# Side-chain changes in a minibinder against translation initiation factor IF-2 subunit alpha

The target was translation initiation factor IF-2 subunit alpha from the DPANN group, possibly a single domain of it.

Target sequence: MQGMLLKKSGYPEENEIVLCTVTAVKYTSVFVKVNFYDKSGMIHISEISPGRIRNIRDYVKEGKVIVCKVLSVNKEKGHIDLSLRRVNETQRRAKMEEVRQEQKAQKIVEFVAEKLKMTARELYDKLSEKILEEYDSLYNCFSDVVAGEVTLKELGVDPMIADEITDVVMQRVKLPEVELKGEFKLSTYDPDGVGIIKEALAQATKINKDAKITYVGGGRYDVVLYSQDYKSAEKMLEKMSTAVIDFMESKGGQASFQKIESK

Starting binder sequence: MTAREAYDQLSPEDKDHFVHMLEAGIDPEYYVSSLEKMAKKNPDNEELKRFTAGFKKVVSAAKKSGNPEEFYEEIKKEYRESQ

Structure prediction before any mutation:
């Protein structure tokens, strides 16, 4: 990933999933740069693919960016032994997503650096000096800023820089969605009970058409919705529950609602 | 046999490989040990045996010289100047 400003000190941990750039492909080994650590590493041919390899160049090429697992680190001699074949697709995708997220964080830094008439490298280094003491990436810190868990000023970032970065972060970084769940218990003795219950549940979907309602047996109905703002979602869930309960009671039925807490 | 003599017996491709190993910071004794393990697991691979023996001769001779680091720096410098 050329152009990334991320720098990590020291050596990666054993079993860590790392991004590597192939620097040389030789008879029995692939030599790499371990990206972000500024360290060299090696992949033996036996760690390229689970099967027999007739031509190592069918799997890797100089300049190719690959995701590897750290097999061992010898800090005294500076060895990093790596494996390509021991990285599963889930691990590879997760690492690539981490890199994409940090690229987004870097674009924010580049934008603010231009506004402040600084180089991107200069601003990135000032931020990372403070942020990486507490966080493993700028993007993770920016997510906590959006969530209200931390401020850049609390981390010791210069107040003017902190204000400018925060303004852009609040506009461009989205929190992961949270899942809110609840359960309705609905019953009625009315001959048209199925129709009454369907209309009651329609009151909830009128309020939030993206809510998912599933019958789970015994007069119970699970409600699931997703939101980036937990407080707003709770308020909406309360509004939905009230509408369903009021409708059921207006038709002579029984209704209750219970919010299901997530771990 | 001297480390220089053993190194000079390597093919151009094997010399290139040896220097890349050194430039990557890999300990030559460690590397030879790993090649020997691979060769034992693949006893029918005559090319791997030849390759491993060649690297072992260089590393063993350099160790016997009492100053392997000086020799390794010398061949790295020569390689860079030839490129």
């Amino acid at each position: 990933m050329q152009g990334m400003l991320l720098k990590k000190s020291g050596y990666p941990e054993e079993n860590e999933i790392v991004l590597c750039t192939v620097t040389a492909v030789k008879y029995t080994s692939v030599f790499v740069k371990v990206n972000f650590y500024d360290k060299s590493g090696m992949i033996h041919i036996s760690e390229i693919s689970p099967g027999r390899i007739r031509n190592i160049r069918d799997y890797v090429k100089e300049g190719k960016v690959i995701v590897c697992k750290v097999l061992s680190v010898n800090k005294e001699k500076g060895h990093i032994d790596l494996s390509l074949r021991r990285v599963n697709e889930t691990q590879r995708r997760a690492k690539m997503e981490e890199v994409r997220q940090e690229q987004k964080a870097q674009k924010i830094v580049e934008f603010v650096a231009e506004k402040l008439k600084m180089t991107a490298r200069e601003l990135y280094d000032k931020l990372s000096e403070k942020i990486l003491e507490e966080y493993d990436s700028l993007y993770n810190c920016f997510s906590d800023v959006v969530a209200g868990e931390v401020t850049l000023k609390e981390l010791g970032v210069d107040p003017m820089i902190a204000d400018e970065i925060t303004d852009v972060v609040m506009q461009r970084v989205k929190l992961p969605e949270v899942e809110l769940k609840g359960e309705f218990k609905l019953s009625t003795y009315d001959p048209d009970g199925v129709g009454i219950i369907k209309e009651a549940l329609a009151q909830a979907t009128k309020i939030n058409k993206d809510a998912k309602i599933t019958y789970v047996g015994g007069g119970r109905y699970d409600v699931v919705l997703y939101s980036q703002d937990y407080k707003s979602a709770e308020k909406m869930l309360e509004k939905m529950s009230t509408a369903v309960i009021d409708f059921m009671e207006s038709k002579g039925g029984q209704a209750s609602f219970q919010k299901i807490e997530s771990k | 046999m001297t480390a220089r003599e053993a190194y000079d017996q390597l093919s151009p491709e094997d010399k290139d490989h040896f220097v890349h190993m050194l430039e990557a910071g890999i300990d030559p004794e460690y590397y030879v040990s790993s090649l020997e393990k691979m060769a034992k697991k693949n006893p029918d691979n005559e090319e791997l045996k030849r390759f491993t023996a060649g690297f072992k001769k260089v590393v063993s001779a350099a160790k016997k010289s009492g100053n392997p680091e000086e020799f390794y720096e010398e061949i790295k410098k020569e390689y860079r100047e030839s490129q």

All structures and binding effects described here were computed, and none was measured.

(1) Valine in place of Tyr31 in binder helix 3, with aspartate in place of loop residue Asn45, ranked far worse than the starting design. Tyr31 had hydrogen-bonded to target Thr28 and Ser29 and lain against Ser29 and Met42, whereas Asn45 had only grazed target Tyr27. The mutant could not be placed reliably on the target. Valine lacks the reach and hydroxyl of tyrosine, making it the likelier cause, and the starting sequence remained the working design.

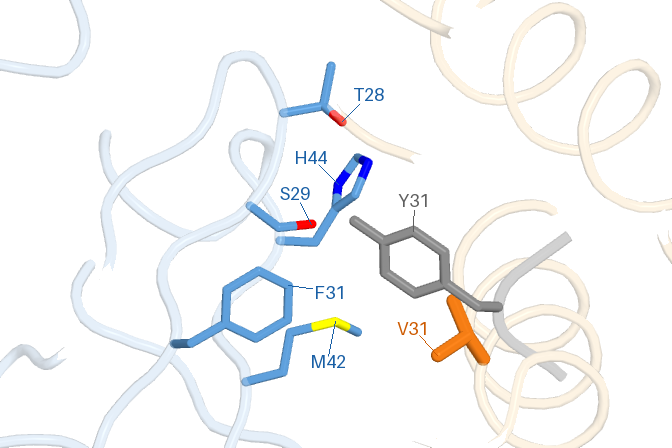
Valine (orange) in place of binder Tyr31 (gray), with target Thr28, Ser29 and Met42 (blue). In every panel, a dashed line is a polar contact in that particular model; the text counts only contacts that most of the models share.

(2) With glutamine in place of binder Tyr31 as the only change, predicted affinity fell steeply. No dependable binding arrangement emerged, and tyrosine was retained. Since glutamine can also form hydrogen bonds, polarity alone appeared insufficient: the ring probably both covered target Met42 and positioned the hydroxyl beside Thr28 and Ser29.

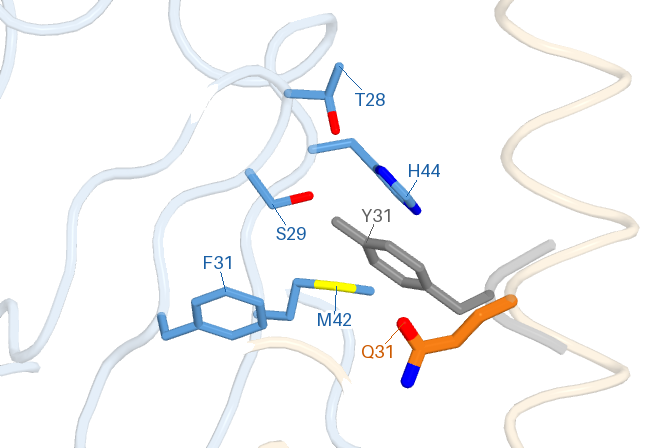
Glutamine in place of binder Tyr31, overlaid on the earlier pose near target Thr28, Ser29 and Met42.

(3) Arginine in place of Glu47 and tyrosine in place of Leu48, both in binder helix 4, improved predicted binding. Arg47 kept the packing against target Tyr27 and added a hydrogen bond to it. Tyr48 exchanged a backbone hydrogen bond to that residue for packing against both Tyr27 and Thr28. Fuller coverage of this target loop may have outweighed the contacts lost between binder Leu35 and target Thr28, and between binder Met38 and target His44 and Ile45. Both changes entered the working design, although neither could be credited separately.

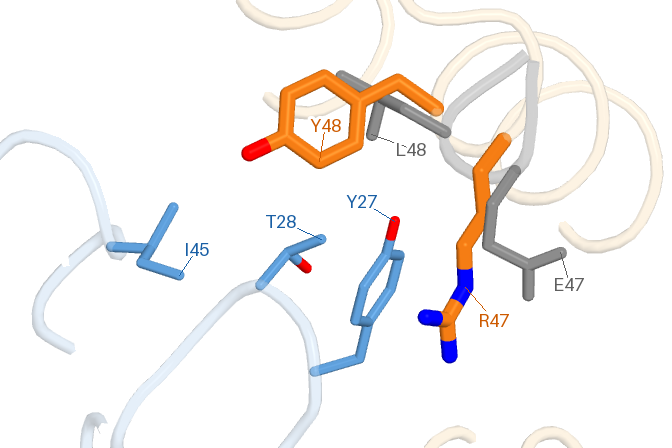
Arginine in place of binder Glu47 and tyrosine in place of Leu48, with target Tyr27, Thr28 and Ile45.

(4) Glycine in place of Asp16 in binder helix 2, combined with threonine in place of Ser34 in helix 3, was predicted to be severely damaging. Asp16 had formed a salt bridge with target Lys26, and Ser34 a hydrogen bond with target His44. The mutant gave no credible complex and was dropped. Glycine removed the charge, and both new residues are relatively poor helix formers, so either could have contributed.

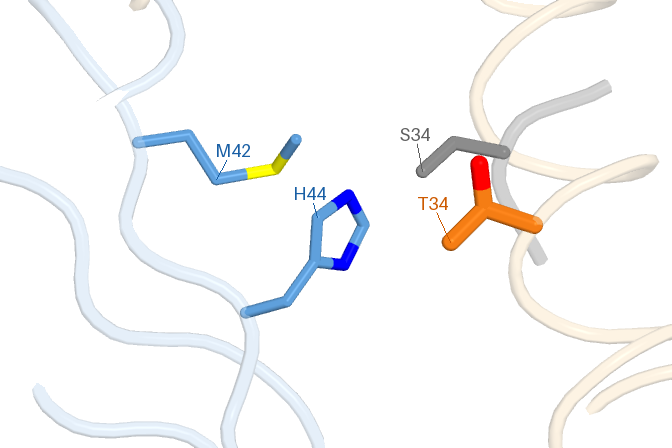
Threonine in place of binder Ser34, beside target Met42 and His44.

(5) Methionine in place of Ala24 in binder helix 2 and glutamate in place of Asp27 in the following loop sent computed binding sharply down. Met24 still touched target Phe31, but packed against Ser40 where alanine had made a backbone hydrogen bond. Glu27 kept its contact with target Lys77 and its backbone hydrogen bond to His79, yet lost the salt bridge to the former and packing on the latter. Binder Met21 and Tyr31 also lost packing against target Phe31 and Ser29, respectively. The longer side chains may have disturbed a close fit, and neither was kept.

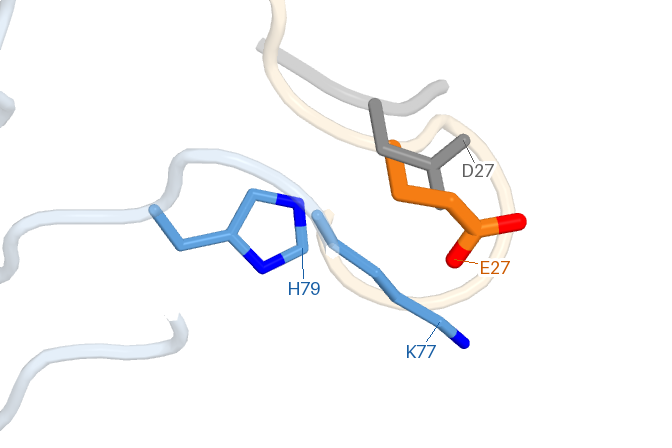
Glutamate in place of binder Asp27, with target Lys77 and His79.

(6) The mutant with tryptophan in place of His17, in binder helix 2, ranked far worse than the working design. Histidine had rested against target Lys26 and Phe31, whereas the mutant's placement was too uncertain to assign contacts. The larger double ring possibly did not fit against the target strands, and histidine stayed.

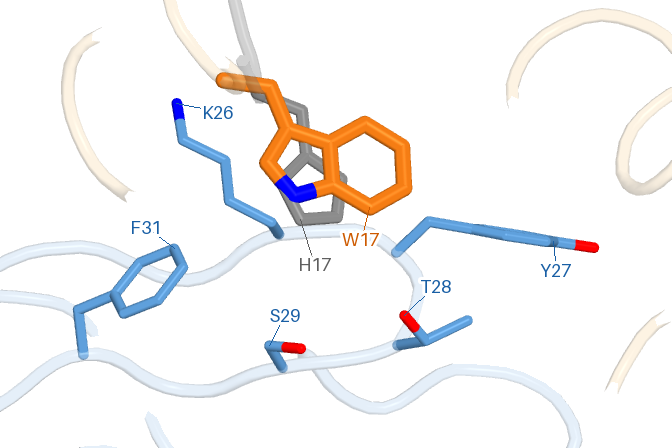
Tryptophan in place of binder His17, near target Lys26, Tyr27 and Phe31.

(7) With glutamate in place of Met38 in binder helix 3 and arginine in place of Phe51 in helix 4, predicted binding was greatly reduced. Both original side chains had contacted target Thr28, and Phe51 had also met Tyr27. No trustworthy complex was obtained, and the pair was discarded. Charged groups are costly to withdraw from water, which may have made one or both unsuitable at these formerly nonpolar positions.

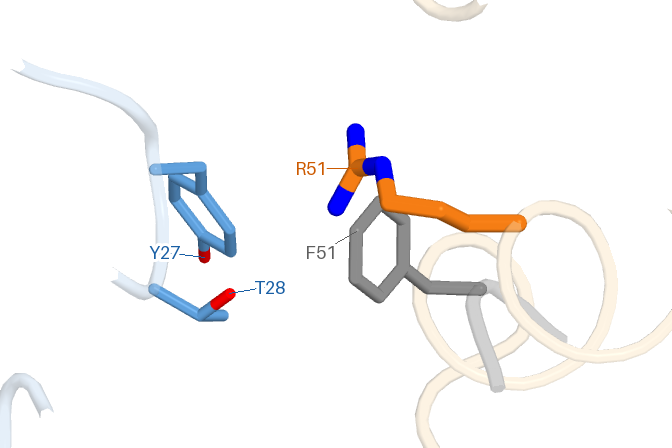
Arginine in place of binder Phe51, with target Tyr27 and Thr28.

(8) Glutamate in place of Asp16 in binder helix 2, together with lysine in place of Leu35 in helix 3, caused a large fall in predicted affinity. The mutant had no well-defined position on the target and was set aside. Glutamate preserved the charge that had paired with target Lys26, but its extra length may have spoiled the geometry. Alternatively, Leu35, which had only brushed target Thr28, may have supported the binder's fold in a way lysine could not.

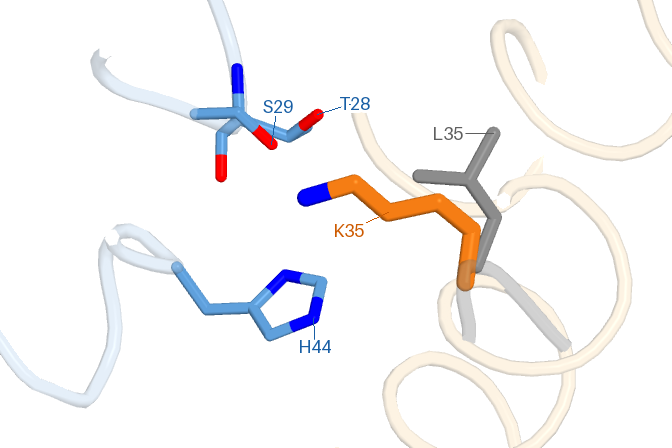
Lysine in place of binder Leu35, overlaid on the earlier pose near target Thr28, Ser29 and His44.

(9) With tyrosine in place of Ser34 and leucine in place of Met38, both in binder helix 3, predicted affinity rose. Serine had hydrogen-bonded to target His44; tyrosine instead lay against Thr28, Met42 and His44 and hydrogen-bonded to the backbone of Thr28 and Ile45. Leu38 kept the contact with target Thr28 and added Ile45. Target Thr28 also regained a hydrogen bond from binder Tyr31 and packing from Leu35. A hydroxyl-tipped ring plausibly filled space that serine had left open, though leucine's share was not separated. Both changes were carried forward.

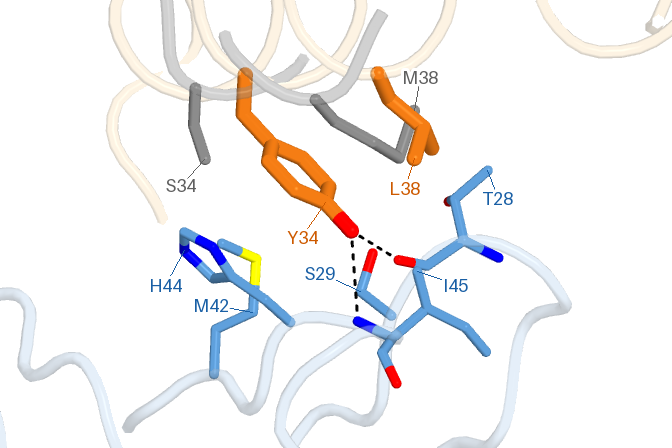
Tyrosine in place of binder Ser34 and leucine in place of Met38, with target Thr28, Met42, His44 and Ile45.

(10) Leucine in place of Tyr48, restoring the original residue in binder helix 4, left predicted binding essentially unchanged. Packing against target Tyr27 and Thr28 gave way to the earlier backbone hydrogen bond with Tyr27, and binder Tyr30 lost contact with target Met42. The ring thus seemed dispensable, hinting that Arg47 had mattered more in mutant 3, although the surrounding sequence now differed. The working design kept Tyr48.

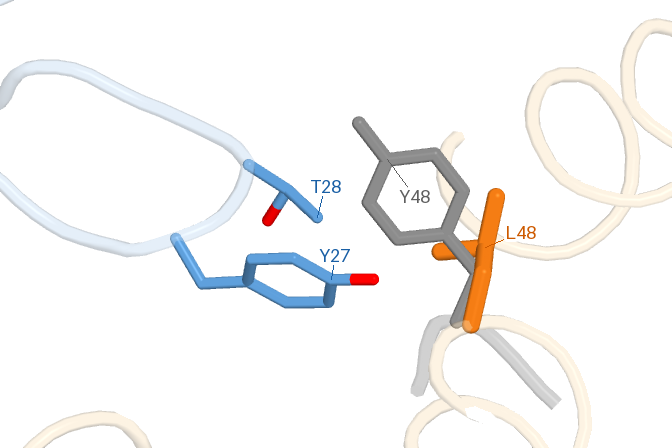
Leucine in place of binder Tyr48, beside target Tyr27 and Thr28.

(11) Methionine in place of Leu35, in binder helix 3, was predicted to be tolerated, ranking about level with the working design. Leucine had leaned on target Thr28, whereas methionine made no persistent target contact, and binder Tyr34 also lost its packing on Thr28. These particular contacts apparently contributed little, and methionine may have preserved any nonpolar role within the binder. Leucine was retained.

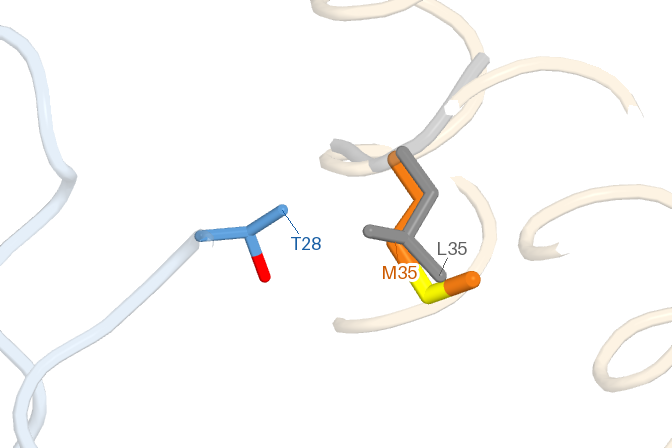
Methionine in place of binder Leu35, near target Thr28.

(12) Lysine in place of His20 in binder helix 2 and histidine in place of Tyr34 in helix 3 reduced predicted binding. His20 had fitted against target Ala24, Lys26 and Phe31; lysine touched only Lys26, bringing two positive charges together. His34 still met target Met42 and His44, but lacked the packing on Thr28 and the backbone hydrogen bonds of tyrosine. Repulsion, shorter reach or both could have explained the decline, and neither change was adopted.

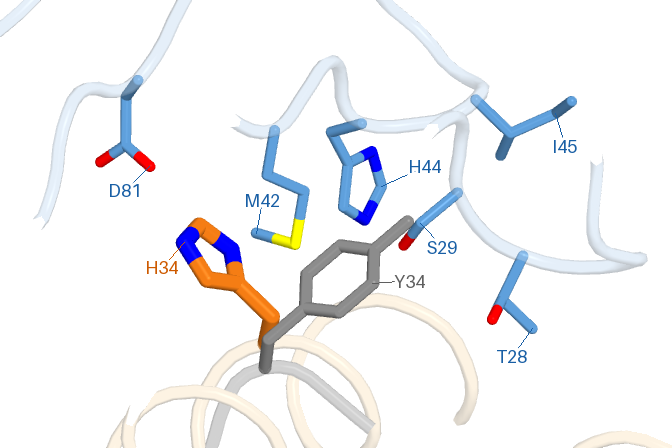
Histidine in place of binder Tyr34, with target Thr28, Met42, His44 and Ile45.

(13) Leucine in place of Phe51, in binder helix 4, was predicted to be advantageous and joined the working design. Phenylalanine had packed against target Tyr27, whereas leucine only skimmed Thr28, and binder Tyr31 lost its packing on target Ser29. The contacts therefore did not explain the gain. One possibility was that a smaller, still nonpolar side chain let the binder helices settle more comfortably.

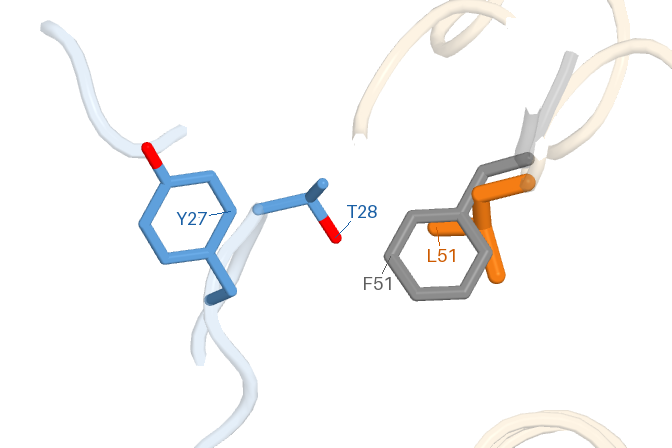
Leucine in place of binder Phe51, with target Tyr27 and Thr28.

(14) With tyrosine in place of Asp16 and glutamine in place of His17, both in binder helix 2, computed binding went far down. No reliable complex was modelled, and the working design stood. Tyrosine could not reproduce the salt bridge to target Lys26, and glutamine lacked the ring that had lain against Lys26 and Phe31. Either loss might have been responsible.

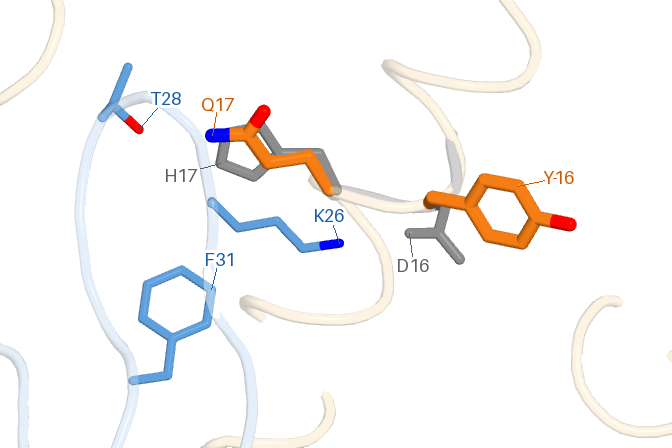
Tyrosine in place of binder Asp16 and glutamine in place of His17, overlaid on the earlier pose near target Lys26, Thr28 and Phe31.

The best design overall was mutant 13, which carried Tyr34, Leu38, Arg47, Tyr48 and Leu51. It ranked far better than the starting design, and its interface was predicted with confidence.

Final binder sequence: MTAREAYDQLSPEDKDHFVHMLEAGIDPEYYVSYLEKLAKKNPDNERYKRLTAGFKKVVSAAKKSGNPEEFYEEIKKEYRESQ

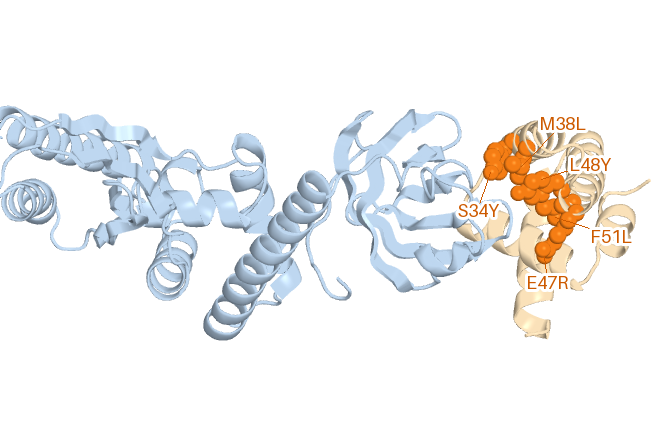
The final complex, with the target pale blue, the binder pale orange and side chains that differ from the start as orange spheres.

Taken together, the predictions favored tyrosines on binder helix 3, where they combined packing with hydrogen bonding. Tyr30 bonded to target His44 and Asp81, Tyr31 to Thr28 and Ser29, and Tyr34 to the backbone of Thr28 and Ile45, while each lay against target Met42. Of these, only Tyr31 was shown to matter by a single change. On helix 2, the favored design offered acidic Asp16 to target Lys26, compact histidine rings at positions 17 and 20 to Lys26 and Phe31, and a small alanine at position 24 beside target Ser40. Binder Asp27 lay against target Lys77. Around target Tyr27 and Thr28, the predictions favored aliphatic residues at binder positions 35, 38 and 51, alongside Arg47 and either tyrosine or leucine at 48.

The clearest binder changes to avoid were glutamine at 31 and tryptophan at 17. Replacing Asp16, lengthening residues 24 and 27, placing lysine at 20 near target Lys26, and introducing charge at 35, 38 or 51 were also disfavored, although that evidence came only from paired changes.